# Designing a nanobody against a Geovibrionaceae antidote protein

The target is an XRE family plasmid maintenance system antidote protein from Geovibrionaceae.

Target sequence, possibly one domain of the protein: MFDRSKITRELSHPGEILKDIYIADTPGLTQQKLAYALGVSFRTINQICNKHRGVTPEVAVRLAKYFNTSPELWLNLQMSYDLQKAERTVDVSNIKPMAV

Starting nanobody, numbered sequentially rather than by an antibody scheme: QVQLQESGGGLVQPGGSLRLSCAASGDIDDFFRYGWYRQAPGHQRELVAVKIDRRPPTYTESVKGRFTISRDNARKMVYLQMNSLKPEDTAVYYCNAYVINSVGGFVGIYKYWGQGTQVTVSS

Here is the predicted structure of the unmutated complex.
């Protein structure tokens, strides 16, 4: 039984959490400096922060190391965001459930 | 739906104390980041205190040693203890929280603001 239909608000993209909490709470940290510290391109960090790119498992591991979080923080946020969006946009009316 | 509701504001003389409370109603698992902001007439909203996870709280310089942020996890409450109040502390105080929630297999972090509570320190 799924209660996801009761969630009307769009879930936060992990990029919002990265930008508005982790970068914003770290004095002097910029997206450019973060990209350098993580060993990824500036474009990768910028597109994540602007919600144009998702957080992959590799990036989640790098973020977790840098910010002392779990990688699961980033991946669970990404999975939840993506699943909500897919459930609201993908047309499944032509798919019949398998008989059980 | 989560809502934040502040209480405990009021009129107090300089040197007095107030304890602000912020109640989170609705279905939340925990606070991820919580804090207090204030806004005086004609000024921008400014940070007063913020707490994230196990890190020590951060306070704006003008309130260090006088204000203490805390929480009660069981009651989903956030507090601001304000001691040695000064006229300069007069403002509307806002609770701000990022809450973590698991609903229907989703995990999310959501930002909420309270409606504000007036604190007036008469000179």
């Amino acid at each position: 039984m799924f209660d996801r239909s009761k969630i009307t608000r769009e879930l936060s993209h992990p990029g919002e959490i990265l930008k508005d909490i982790y970068i914003a709470d770290t004095p002097g940290l910029t997206q450019q400096k973060l990209a350098y510290a993580l060993g990824v391109s500036f474009r990768t960090i910028n597109q994540i922060c602007n919600k144009h790119r998702g957080v992959t498992p590799e990036v989640a591991v790098r973020l977790a190391k840098y910010f002392n979080t779990s990688p699961e923080l980033w991946l669970n946020l990404q999975m939840s965001y993506d699943l909500q969006k897919a459930e609201r946009t993908v047309d499944v009316s032509n798919i019949k459930p398998m008989a059980v | 739906q989560v809502q934040l509701q502040e209480s405990g504001g009021g009129l107090v003389q300089p040197g007095g104390s107030l304890r602000l409370s912020c109640a989170a109603s609705g279905d939340i698992d925990d606070f991820f980041r919580y804090g207090w902001y204030r806004q005086a007439p004609g000024h921008q909203r400014e940070l007063v205190a913020v707490k994230i996870d196990r890190r020590p709280p951060t306070y704006t310089e003008s309130v260090k040693g006088r204000f203490t942020i805390s929480r009660d996890n069981a009651r989903k409450m956030v507090y601001l203890q304000m001691n040695s109040l000064k006229p300069e502390d007069t403002a509307v105080y806002y609770c701000n929280a990022y809450v973590i929630n698991s609903v229907g297999g989703f995990v999310g972090i959501y930002k909420y603001w309270g409606q504000g509570t007036q604190v007036t320190v008469s000179s």

All structures and outcomes here are computed rather than measured, and real binding may differ.

## Trial 1: F32→D

The binder's F32, in CDR1, rests against a hydrophobic patch formed by target I21, Y22 and L73. When F32→D is introduced, the complex is predicted to be weaker, so the starting design stays. The variant cannot be placed on the target with confidence. A likely reason is that aspartate gives up the ring's nonpolar surface and brings a charge to a patch with little to compensate it.

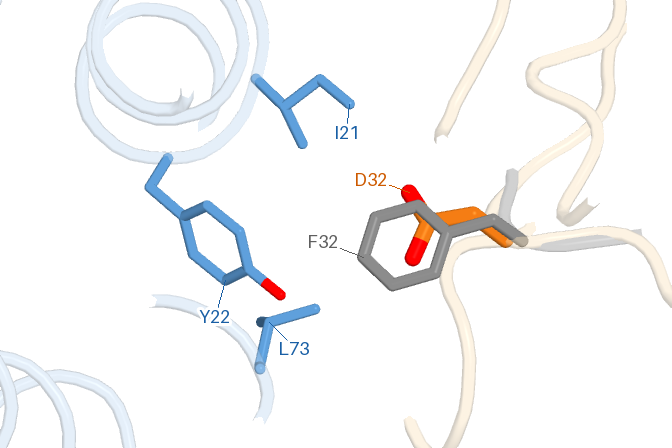
F32→D, laid onto the earlier design's pose near target I21, Y22 and L73, with the old side chain gray, the new one orange and target residues blue. The close-ups each come from a single predicted structure, whose polar contacts are dashed; some don't hold up in repeat predictions, and the text doesn't count them.

## Trial 2: Y98→I

In CDR3, the binder's Y98 lies against target I21. Y98→I produces weaker predicted binding and is dropped. No reliable pose emerges, so the new contacts are unknown. Isoleucine is hydrophobic, but it may lack the reach and flat face that let tyrosine cover I21.

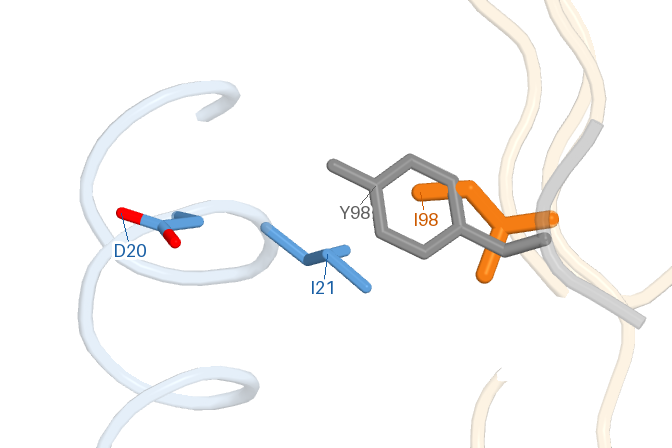
Y98→I with target D20 and I21.

## Trial 3: I109→Y

The binder's I109, in CDR3, nestles against target I17 and L77, and its backbone hydrogen-bonds to target S12. The binder with I109→Y is predicted to underperform the starting design, which is retained. The variant's placement is uncertain. A long ring with a polar tip may fit poorly where a compact aliphatic side chain sits.

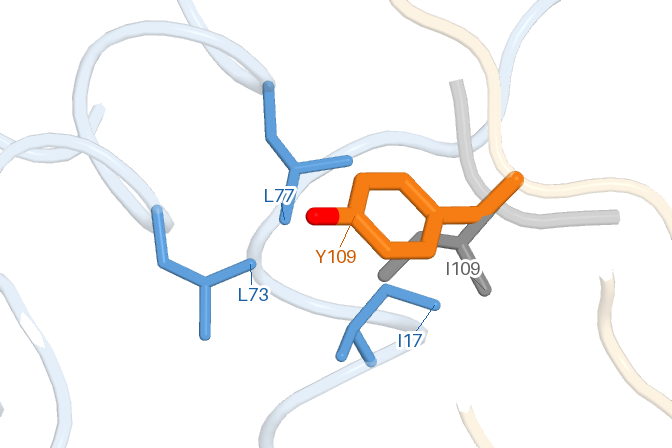
I109→Y with target I17, L73 and L77.

## Trial 4: R55→S

The binder's R55, in CDR2, only grazes target Y22 and F67. The R55→S variant's predicted binding parallels that of the starting design, and the mutation is not kept. Serine makes no persistent contact with the target. Arginine apparently contributes little here, so shortening it costs little.

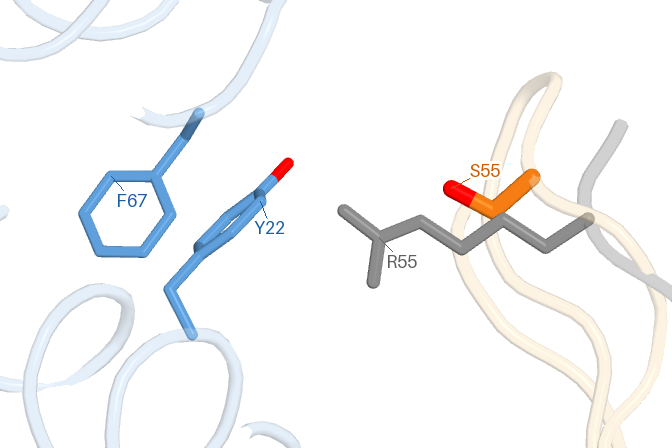
R55→S with target Y22 and F67.

## Trial 5: F32→L

F32→L replaces the CDR1 ring that meets target I21, Y22 and L73 with a smaller aliphatic group. The result is likely a better binder, and it becomes the best design so far. Leucine keeps close contact only with Y22, and the backbone hydrogen bond from binder K111 to target R9 disappears. These losses do not explain the gain. Possibly leucine, nonpolar unlike aspartate and less bulky than phenylalanine, lets the neighboring loops settle more comfortably.

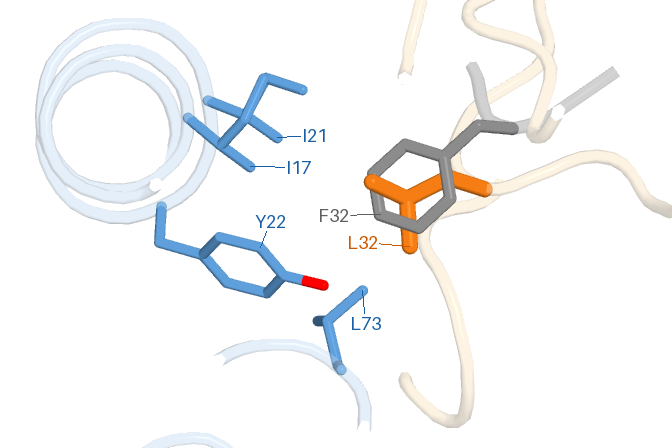
F32→L with target I17, I21, Y22 and L73.

## Trial 6: R55→L

In the design carrying L32, the binder's R55 hydrogen-bonds to target T26. The binder is changed by R55→L, and what follows is a predicted enhancement of binding, so L55 is carried forward. Leucine settles against target Y22 and F67, while the T26 bond and one between binder D53 and target Y22 are lost. Covering these aromatic rings, which serine does not do and arginine does only marginally, probably outweighs the lost polar contacts.

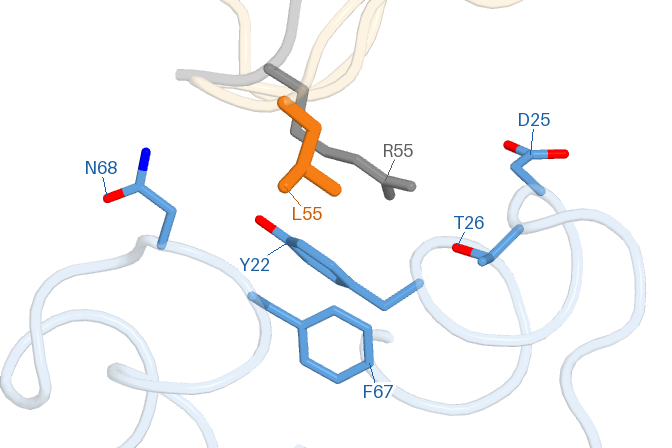
R55→L with target Y22, D25, T26, F67 and N68.

## Trial 7: I52→V

The binder's I52, in CDR2, touches target I21, Y22 and D25. When I52→V is introduced, the modelled complex is about as tight as before, and I52 stays. Valine reaches the same residues, and binder D53 now lies against target Y22 and hydrogen-bonds to it. The shorter branched side chain seems sufficient, and the restored bond brings no evident net gain.

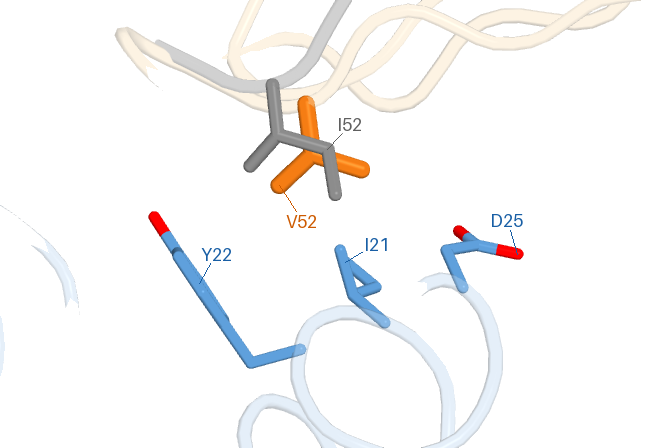
I52→V with target I21, Y22 and D25.

## Trial 8: Y98→V

Y98→V puts a small branched residue in place of the CDR3 tyrosine beside target I21. What this produces is weaker predicted binding, and the mutation is discarded. Valine still touches I21, so contact alone does not account for the result. With isoleucine also faring worse, the inference is that this position benefits from tyrosine's size or shape, perhaps partly to support the binder's own loops.

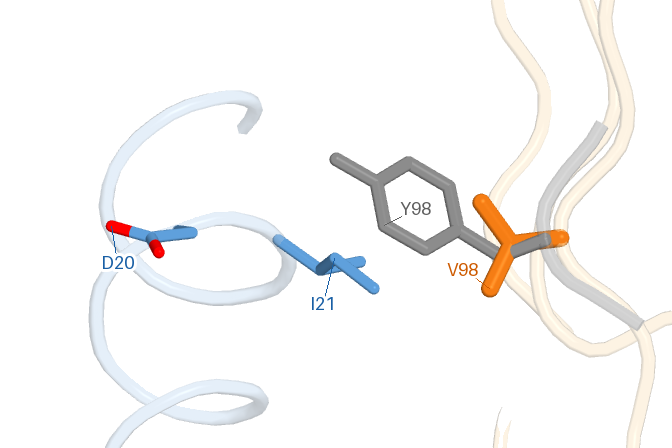
Y98→V with target D20 and I21.

## Trial 9: D53→Y

The binder's D53, in CDR2, brushes target Y22, N68 and T69. The binder with D53→Y is expected to match the best design so far, which remains in place. Tyrosine finds no lasting partner. Next door, binder R54 trades its hydrogen bond to the backbone of target N68 for one made through its own backbone. Position 53 seems too peripheral for the added ring to matter.

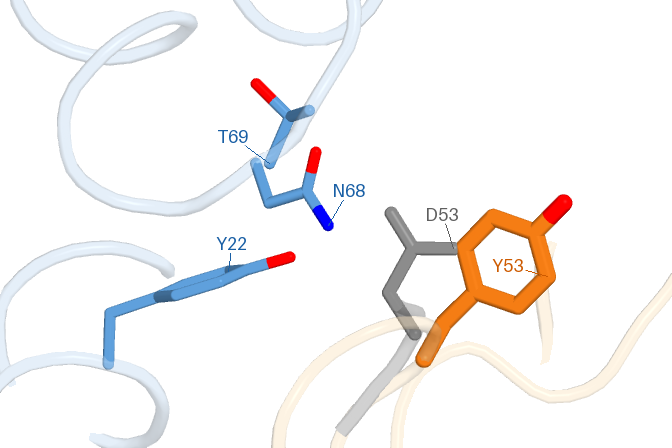
D53→Y with target Y22, N68 and T69.

## Trial 10: R54→T and G105→M

The binder's R54, in CDR2, lies along target N68 and T69 and hydrogen-bonds to the N68 backbone. Its G105, in CDR3, skims target R4, M79 and S80. In predicted binding, the variant with R54→T and G105→M underperforms the best design so far, and neither mutation is kept.

Threonine keeps the backbone bond and adds another to N68, but loses the packing. Methionine only skims M79 and S80. Binder N101 gains contact with target F2, while binder G104 loses its backbone hydrogen bond to target R4. Either lost packing or a loop disturbed by replacing glycine could be responsible, and the trial cannot separate them.

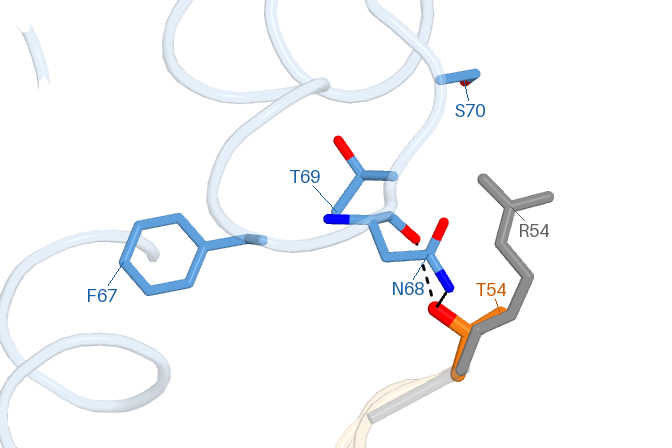
R54→T with target F67, N68, T69 and S70.

## Trial 11: R33→Y

The binder's R33, in CDR1, rests against target I21 and forms a salt bridge with target D25. With R33→Y, the binder is likely poorer than the best design so far, so arginine stays. Tyrosine contacts both residues and hydrogen-bonds to D25, and binder D53 regains its bond to target Y22. Neutral hydrogen bonds apparently do not make up for the lost pairing of opposite charges.

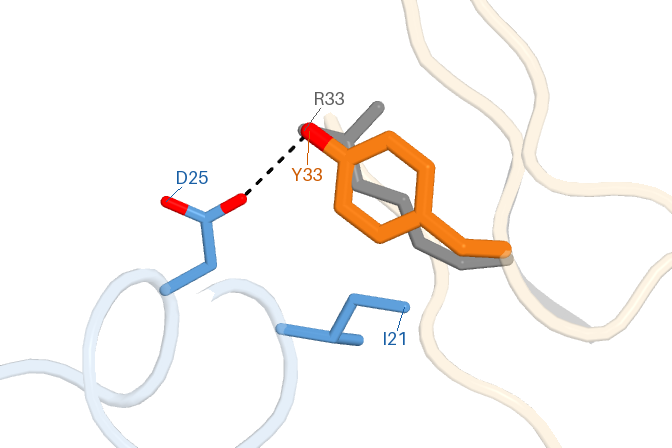
R33→Y with target I21 and D25.

## Trial 12: F106→I

In CDR3, the binder's F106 now spans target R4, L11, S80, L83 and Q84. The binder is changed by F106→I, with no net effect on predicted binding, and the mutation is set aside. Isoleucine keeps R4, S80 and L83, gains target I7 and lets go of L11 and Q84. Binder G104 also loses its backbone bond to R4. This surface seems to accept nonpolar groups without requiring a ring.

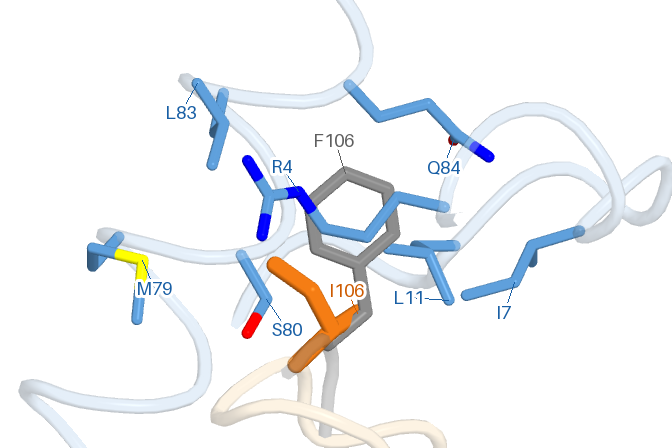
F106→I with target R4, I7, L11, M79, S80, L83 and Q84.

## Trial 13: F106→M

F106→M offers a flexible side chain to the surface covered by the binder's phenylalanine: target R4, L11, S80, L83 and Q84. When it is introduced, the predicted complex is essentially no different in strength, and F106 remains. Methionine reaches all the same residues, which suggests that it can adapt to the space and supply comparable nonpolar contact.

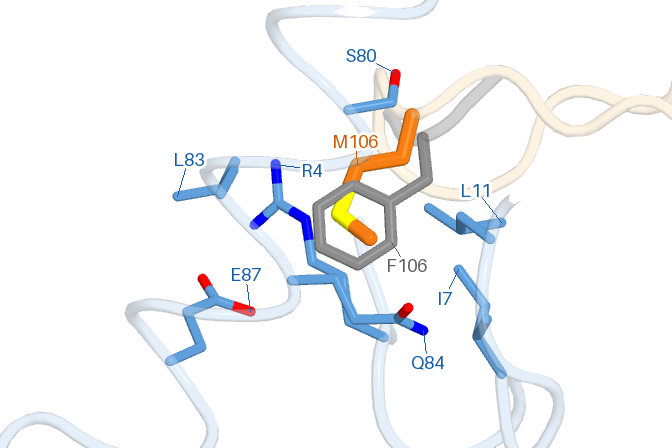
F106→M with target R4, I7, L11, S80, L83, Q84 and E87.

## Trial 14: F106→L and V107→L

Beside the binder's F106, which covers target R4, L11, S80, L83 and Q84, its V107 makes a backbone hydrogen bond to S80. Together, F106→L and V107→L produce tighter predicted binding, and both join the best design so far.

L106 keeps R4, L11 and S80 but withdraws from L83 and Q84. L107 preserves the backbone bond and reaches target N76 and L77. The longer side chain at 107 plausibly fills space along this target helix, but neither mutation is tested alone, so the credit belongs to the pair.

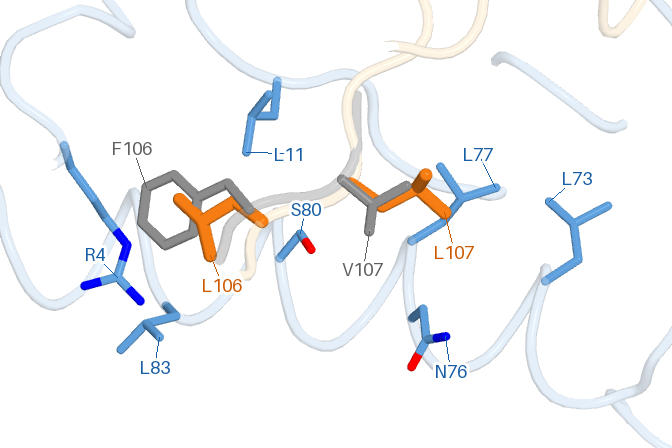
F106→L and V107→L with target R4, L11, L73, N76, L77, S80 and L83.

## Trial 15: V50→A and I109→Y

The binder's V50, in CDR2, sits against target D25, while its I109 meets target I17 and L77. The binder with V50→A and I109→Y is predicted to underperform the best design so far, and both mutations are dropped.

Alanine hardly reaches D25. Tyrosine keeps I17 but leaves L77, instead touching target S12 and hydrogen-bonding to target E16. Binder L32 gains contact with I17, and binder T58 bonds to the D25 backbone. Trial 3 makes tyrosine a likely source of the loss, although alanine may contribute.

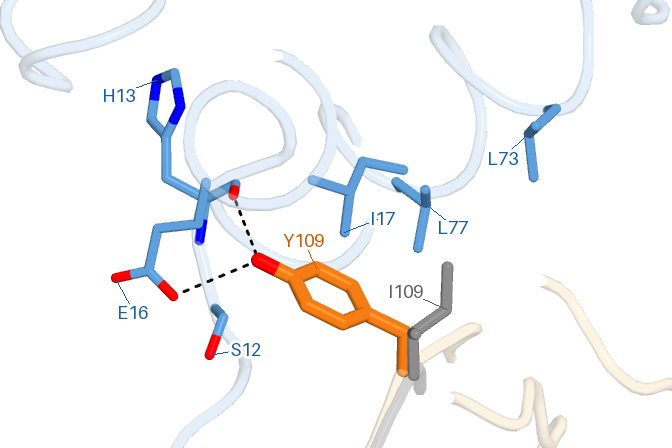
I109→Y with target S12, H13, E16, I17, L73 and L77.

## Trial 16: I109→V

I109→V shortens the binder side chain lying against target I17 and L77. The variant's computed binding parallels that of the best design so far, which keeps I109. Valine holds I17 and loses L77. Since that loss is tolerated, tyrosine's difficulty probably comes more from its bulk or polarity than from leaving L77.

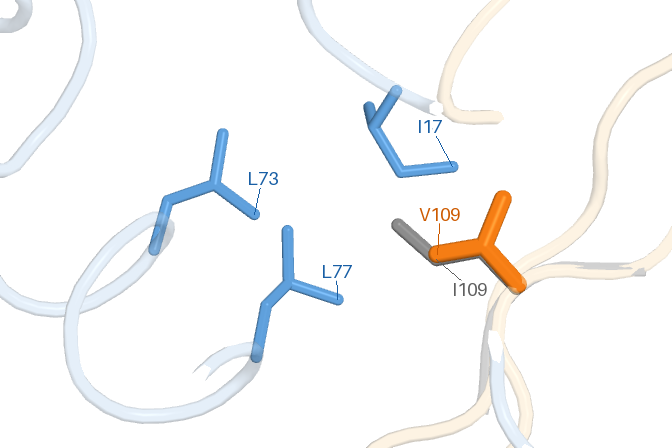
I109→V with target I17, L73 and L77.

## Trial 17: D53→E and S102→R

The binder's D53 lightly touches target Y22, N68 and T69, and its S102, in CDR3, has no consistent target partner. With D53→E and S102→R, the binder is likely on par with the best design so far, and neither mutation is adopted. Neither new side chain engages the target steadily, although binder R54 gains a backbone hydrogen bond to target N68. Both positions probably face mostly solvent.

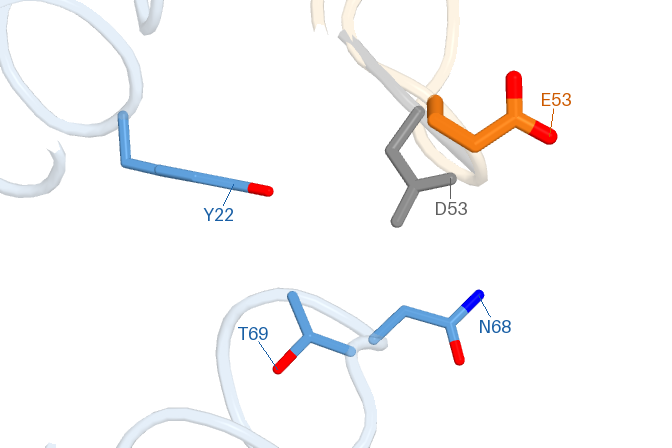
D53→E with target Y22, N68 and T69.

## Trial 18: L32→M and I52→V

The binder's L32 now makes only glancing contact with target I17, I21, Y22 and L73, while its I52 meets I21, Y22 and D25. The binder is changed by L32→M and I52→V, and what follows is a predicted impairment of binding, so neither is kept.

Methionine lies closely against I21, Y22 and L73, and valine retains isoleucine's partners, so the contacts do not explain the loss. I52→V alone is neutral in the earlier design of trial 7, which points tentatively to methionine or to the combination.

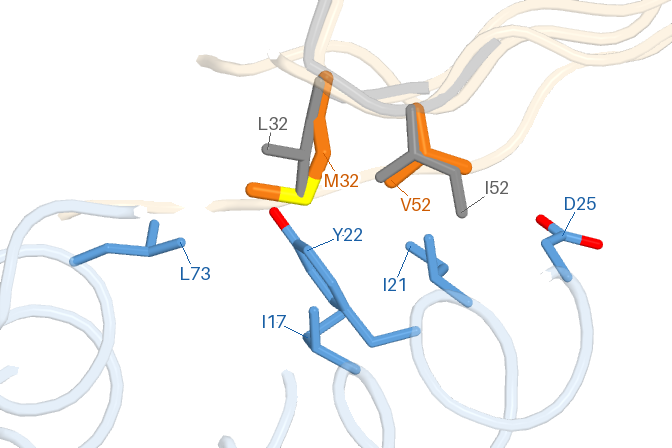
I52→V and L32→M with target I17, I21, Y22, D25 and L73.

## The final design

The best design overall comes from trial 14 and carries F32→L, R55→L, F106→L and V107→L. It is predicted to bind far better than the starting nanobody, and its interface is modelled with confidence.

Final sequence: QVQLQESGGGLVQPGGSLRLSCAASGDIDDFLRYGWYRQAPGHQRELVAVKIDRLPPTYTESVKGRFTISRDNARKMVYLQMNSLKPEDTAVYYCNAYVINSVGGLLGIYKYWGQGTQVTVSS

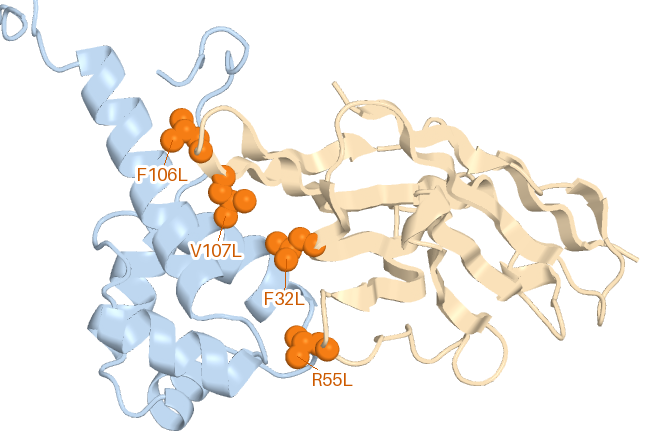
The whole final complex, with the target pale blue, the binder pale orange and side chains that differ from the start as orange spheres.

## What this target wants from a binder

Around target I21, Y22, D25 and F67, the predictions favor nonpolar coverage alongside a salt bridge. Binder R33 supplies the charge opposite D25, Y98 covers I21, isoleucine or valine serves at 52, and L55 covers Y22 and F67. Leucine is preferred at 32 despite its light contact. Nearby, binder R54 hydrogen-bonds to target N68.

Along CDR3, the predictions favor medium-sized hydrophobic side chains. Binder position 106, facing target R4, L11 and S80, accepts several shapes, and the best result pairs L106 with L107, which reaches target N76 and L77. Isoleucine or valine suits position 109 against target I17. The backbones of binder G104 and L107 add hydrogen bonds to target R4 and S80.

The predictions argue against aspartate at binder position 32, tyrosine at 33 or 109, and isoleucine or valine at 98. They also disfavor R54→T with G105→M, and L32→M with I52→V, as pairs. The substitutions tried at 53 and 102 offer no predicted gain.